User: The target is holo-[acyl-carrier-protein] synthase from Bacillales.

Target sequence: MIKGIGIDIVELNRMKDLLQRQKKIINRVLTPLEKDHFEALSEKRRIEFLAGRFAAKEAFSKAFGTGIGQNLSFLDIEIQKDEKGKPFIIKPFSEGVHLSISHSEQYAIAQVVIEKREEII

Starting binder: GLSPAQKSTVRKLATEAFDIIIAHIKENFPNDPDLEEDAKEFKQEMLENPDANELVELLKDFKLQLSGLGDELDAFIEKAKAAQ

Modelled complex:
Amino acid sequence: MIKGIGIDIVELNRMKDLLQRQKKIINRVLTPLEKDHFEALSEKRRIEFLAGRFAAKEAFSKAFGTGIGQNLSFLDIEIQKDEKGKPFIIKPFSEGVHLSISHSEQYAIAQVVIEKREEII
Amino acid sequence: GLSPAQKSTVRKLATEAFDIIIAHIKENFPNDPDLEEDAKEFKQEMLENPDANELVELLKDFKLQLSGLGDELDAFIEKAKAAQ
Repeated sequence: MIKGIGIDIVELNRMKDLLQRQKKIINRVLTPLEKDHFEALSEKRRIEFLAGRFAAKEAFSKAFGTGIGQNLSFLDIEIQKDEKGKPFIIKPFSEGVHLSISHSEQYAIAQVVIEKREEII
Repeated sequence: GLSPAQKSTVRKLATEAFDIIIAHIKENFPNDPDLEEDAKEFKQEMLENPDANELVELLKDFKLQLSGLGDELDAFIEKAKAAQ
């Protein structure tokens, strides 16, 4: 049973412009491990990565029901890649959490579905 | 360049919008001190060198970063566009 669903879409050009004006956005959105990955990418792929992670974390916060703010920060959410290179949410929890990220030339979009955890008990 | 009247309008809009932004950051993003400091710095820069186009872009940036202010910031964005 689905507990919550969230979706978010980000214009790549808005993220590019924001990053140029406010480079500290990297540290606000990305955990240290995510930042290490980001820094290894080319400039074009950095914008896609940042926008995708931003969208994914916003989508998670919507599915969780809090939004990003005092109860859940961007840094409380960490995304890693599995053995096949697919992104998944490892923090704050991974069980019952499903993530998909997609990109075009203009947009990044992410969707998160959180399953009802109490049914396991 | 902006006229003295246009600069006065941009300064007023910037003060009102950034005061709302800063208050929202203090309430909802207390664990992000750099976000509040950046907003204060942008406000001060806009007061010293008013630029309607730059104000529009800054308000769009904070609209992206901050949930819950979209409608209020849209109103300020439209006013800033009209001030040039």

All structures and outcomes here are computed predictions, with no binding measurements behind them.

What does D32S do in the binder?

Advisor: It is predicted to bind about as well, so the baseline stays. The binder's loop gives up a salt bridge to target R28, but neighboring P33 gains a backbone hydrogen bond to that arginine, which may compensate.

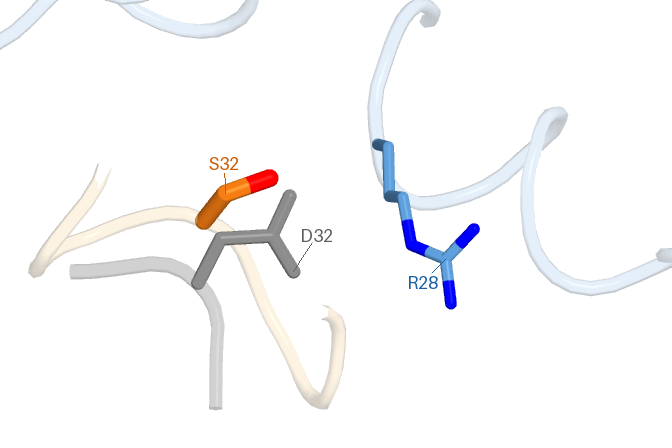
D32S beside target R28, with the old side chain gray, the new one orange and target residues blue. Here and below, any dashes link polar atoms that lie close in one sampled model; the discussion ignores those that don't recur across predictions.

User: What about L35F in helix 2?

Advisor: This variant is predicted to bind better and becomes the baseline. Both side chains rest against target R28, but an aromatic ring may suit arginine's flat, charged end better. Binder L64 also gains contact with target R14 and M15.

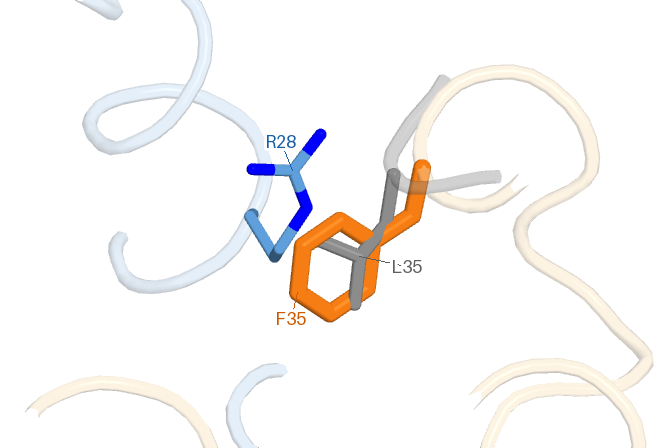
L35F next to target R28.

User: And F62Y with G68D?

Advisor: Predicted binding is essentially unchanged, and neither is kept. Either ring at binder position 62 only grazes target Q22, while position 68 has no lasting target contact. Binder D38 loses its salt bridge to target R28, with no evident net cost.

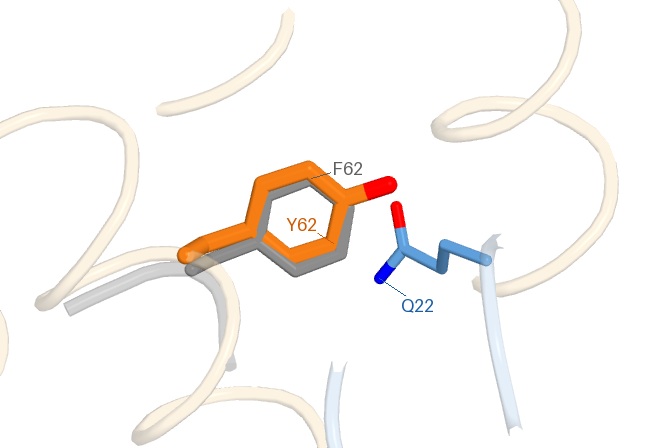
F62Y near target Q22.

User: How do E54L and Q65M fare in helix 3?

Advisor: The pair is predicted to bind better, and both carry forward. M65 drops glutamine's hydrogen bonds to target Q22 and R28 but stays against L18 and I25, hydrophobic neighbors that plausibly prefer methionine. Binder D61 gains a hydrogen bond to target Q22, while position 54 loses a faint contact with target R21. Neither change can be credited alone.

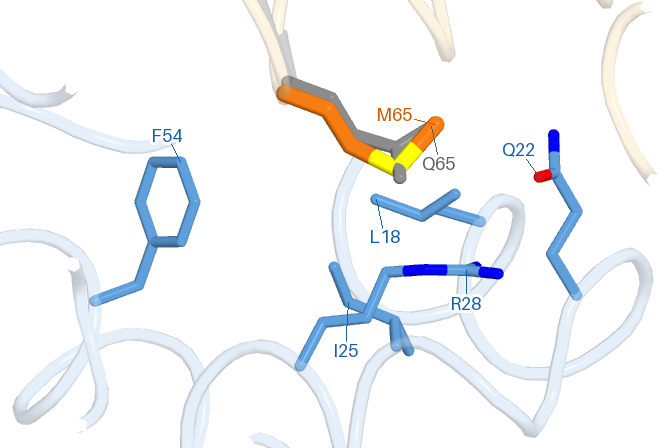
Q65M among target L18, Q22, I25, R28 and F54.

User: What happens with N28H, F29M and F35D?

Advisor: The variant is predicted to bind far worse and is dropped. D35 adds a salt bridge to target R28, but position 28 loses its backbone hydrogen bond with target Q70, and position 29 leaves target I68. Loosening the hold on this target loop, along with removing the F35 ring, may outweigh the new charge pair.

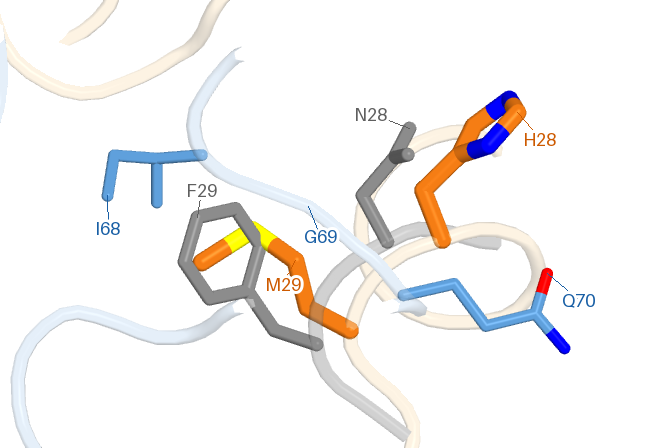
N28H and F29M beside target I68, G69 and Q70.

User: And F42H with E57Y?

Advisor: These are predicted to bind much worse, so the baseline stands. H42 replaces a nonpolar contact with target Q22 with a hydrogen bond. Y57 still lies against target R21 but lacks glutamate's salt bridges to R14 and R21. The missing charge is a likely cause, though H42 could contribute.

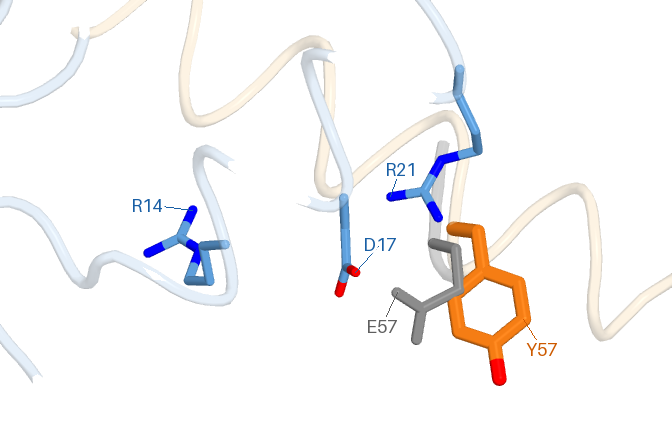
E57Y with target R14, D17 and R21.

User: What about E57Q and M65Q?

Advisor: The combination is predicted to bind worse and is not kept. Q57 hydrogen-bonds to target R14, probably a weak substitute for the salt bridges. Q65 stays against target L18 and I25 and regains its hydrogen bond to Q22.

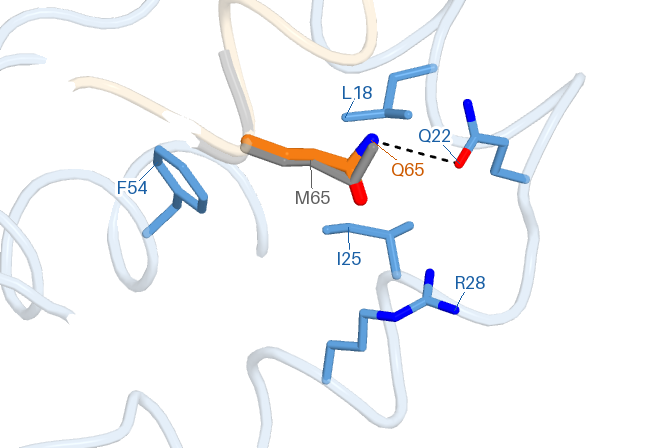
M65Q amid target L18, Q22, I25, R28 and F54.

User: Suppose M65Q comes with H24Y and G70A instead?

Advisor: Then it is predicted to bind about as well as the baseline, which remains. Q65 makes the same contacts as in the previous variant, Y24 just brushes target I68, and A70 has no stable target partner. This points toward E57Q as the earlier liability, although the accompanying changes could mask a cost of M65Q.

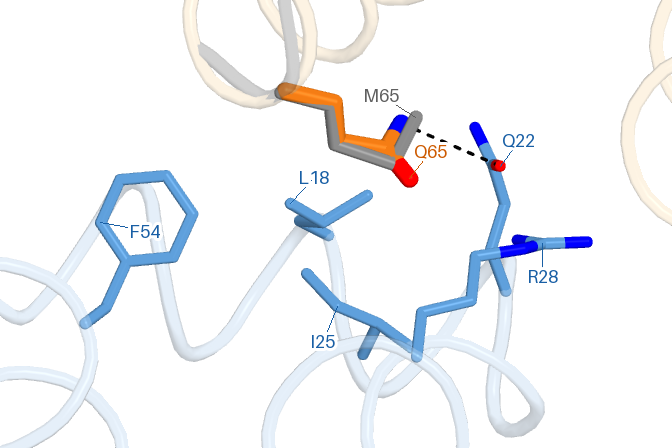
M65Q surrounded by target L18, Q22, I25, R28 and F54.

User: What does F62I do alone?

Advisor: It is predicted to bind far worse, so F62 stays. Losing the ring's marginal contact with target Q22 hardly explains that. However, binder D38, E57 and D61 also lose contacts with target K24, R21 and Q22, respectively. Perhaps the ring supports the surrounding interface in a way that β-branched isoleucine cannot.

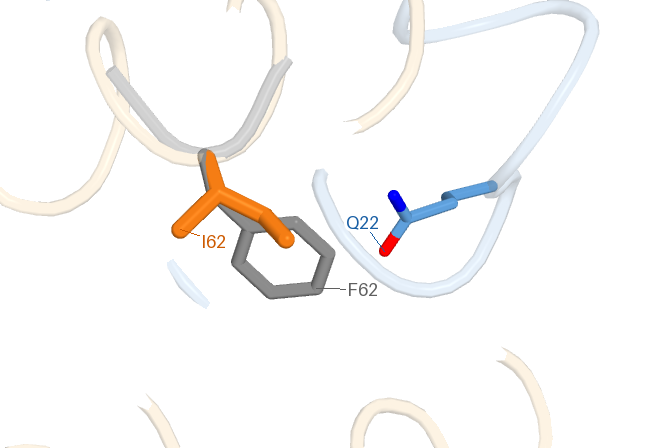
F62I near target Q22.

User: And D38S, D61N and F62I together?

Advisor: This set is also predicted to bind far worse and is discarded. S38 trades salt bridges with target K24 and R28 for a hydrogen bond to Q22. N61 trades those with target R14 and R21 for hydrogen bonds to R14 and D17. Neutralizing the acids plausibly hurts, but F62I is already damaging alone.

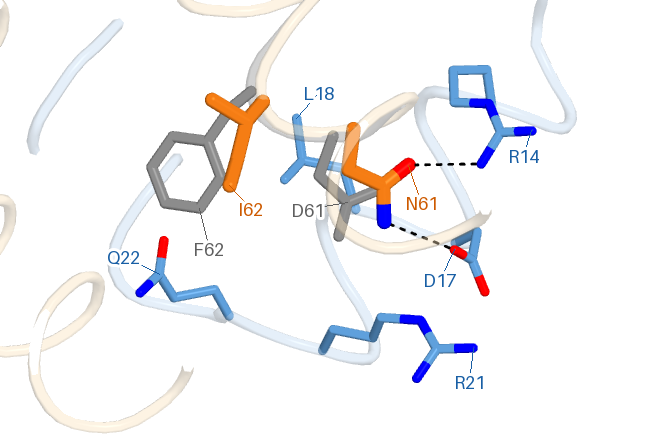
D61N and F62I with target R14, D17, L18, R21 and Q22.

User: How about E27Q, F29M and L64V?

Advisor: The baseline holds, as this variant is predicted to bind much worse. The shorter V64 no longer reaches target M15, and M29 only skims target I68 and F74. Position 27 remains marginal beside target Q70. Reduced hydrophobic contact at both 29 and 64 may explain the drop.

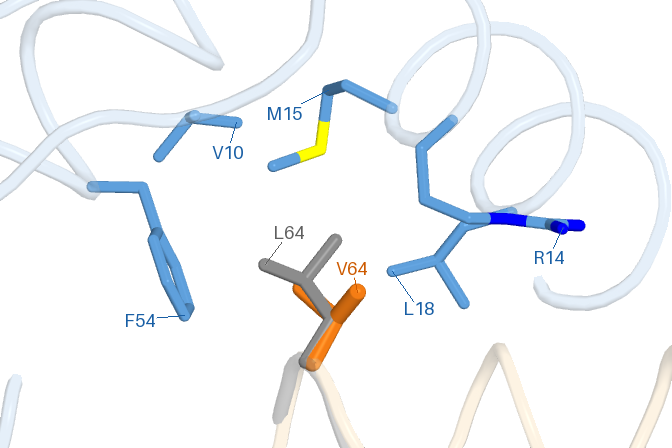
L64V facing target V10, R14, M15, L18 and F54.

User: What does D38Y do?

Advisor: With tyrosine there, the design is predicted to bind far worse, so D38 is retained. The ring settles against target Q22, while the salt bridges to K24 and R28 disappear. Binder F42 and D61 also lose their contacts with target Q22, suggesting that added bulk compounds the lost charge.

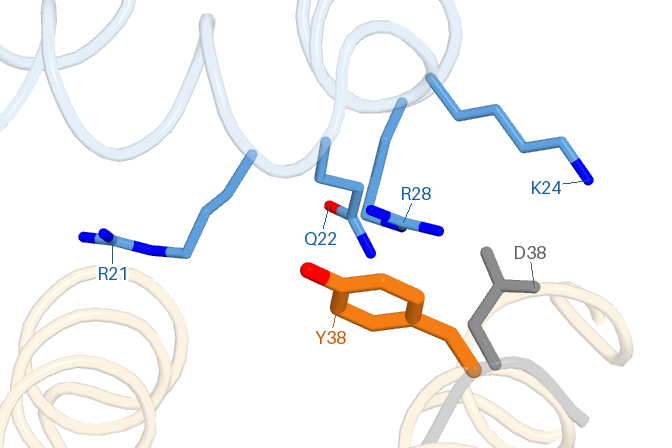
D38Y among target R21, Q22, K24 and R28.

User: And F29Y, D61E and L64F?

Advisor: Together they are predicted to bind far worse, and none is kept. Y29 stays on target I68, and F64 extends to target V10. Yet E61 and binder E57 both lose their salt bridges to target R14. The larger side chains may disturb the spacing those pairs need.

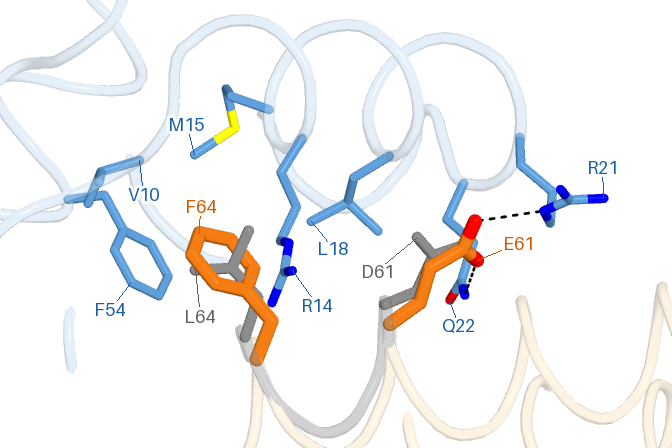
L64F and D61E with target V10, R14, M15, L18, R21, Q22 and F54.

User: What about D61Q with M65L?

Advisor: This variant is predicted to bind far worse and is set aside. In the baseline, D61 pairs with target R14 and R21, and M65 covers target L18 and I25. The variant cannot be placed reliably on the target, so its contacts are unknown, and blaming the lost charge is only an inference.

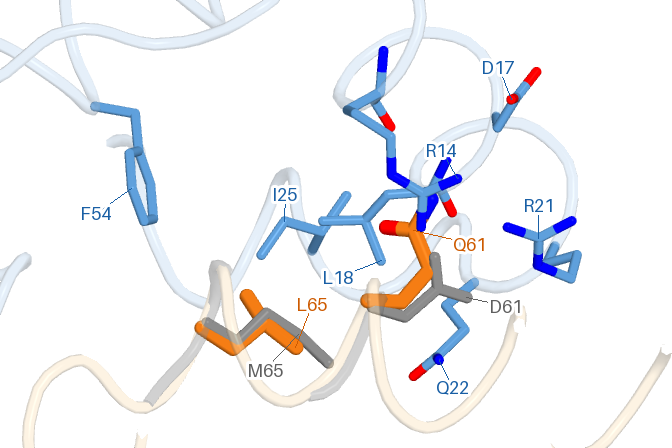
D61Q and M65L overlaid on the baseline's pose, with target R14, D17, L18, R21, Q22, I25 and F54.

User: How do Q6S, F62Y and D74E fare?

Advisor: They are predicted to bind better, and all enter the baseline. Y62 hydrogen-bonds to target Q22, which phenylalanine only grazes, while binder positions 6 and 74 make no persistent target contact before or after. That bond is a plausible contributor, but it is not isolated, and it is absent when F62Y accompanies G68D on the earlier baseline.

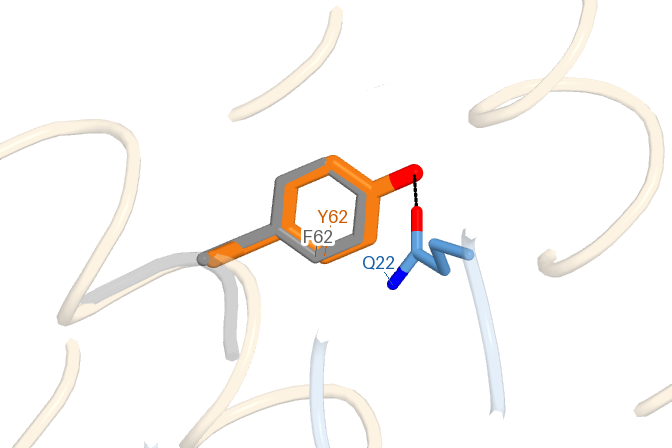
F62Y beside target Q22.

User: And E57F?

Advisor: It is predicted to bind worse, so E57 stays. Phenylalanine keeps contact with target R21 but cannot form salt bridges to R14 and R21, and binder D61 loses its bridge to target R14 too. Any relief of repulsion from target D17 seems insufficient to compensate.

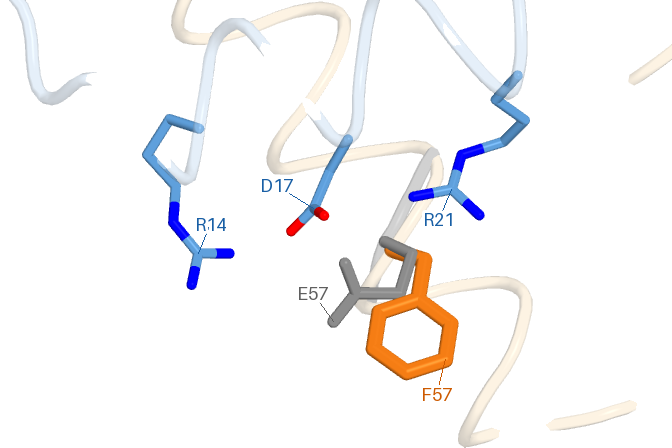
E57F beside target R14, D17 and R21.

User: Which design is best overall?

Advisor: The one carrying Q6S, L35F, E54L, F62Y, Q65M and D74E. It is predicted to bind far better than the start, with a confidently modelled interface.

Final binder: GLSPASKSTVRKLATEAFDIIIAHIKENFPNDPDFEEDAKEFKQEMLENPDANLLVELLKDYKLMLSGLGDELEAFIEKAKAAQ

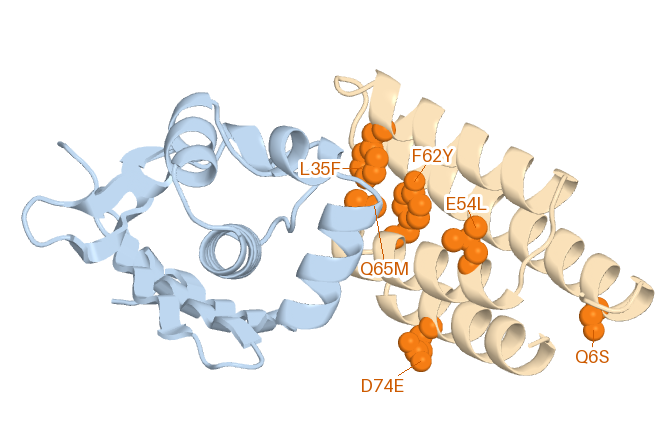
The final complex, with the target pale blue, the binder pale orange and side chains that differ from the start as orange spheres.

User: What does this target want from a binder?

Advisor: The predictions favor acidic side chains around a hydrophobic center. Binder E57 and D61 pair with target R14 and R21, and binder D38 with target K24 and R28, whereas the acid at 32 appears dispensable. In the center, leucine at 64 meets target M15, L18 and F54, and methionine at 65 meets target L18 and I25, though glutamine can be tolerated there.

They also favor aromatic rings: F35 against target R28, F29 against target I68, and F42 and Y62 beside target Q22. Binder N28 adds a backbone hydrogen bond to target Q70.

They argue against isoleucine at 62 and against replacing the acids at 38 or 57 with rings. Altering D61, resizing L64 and putting methionine at 29 also look unfavorable, although that evidence comes only from combined changes.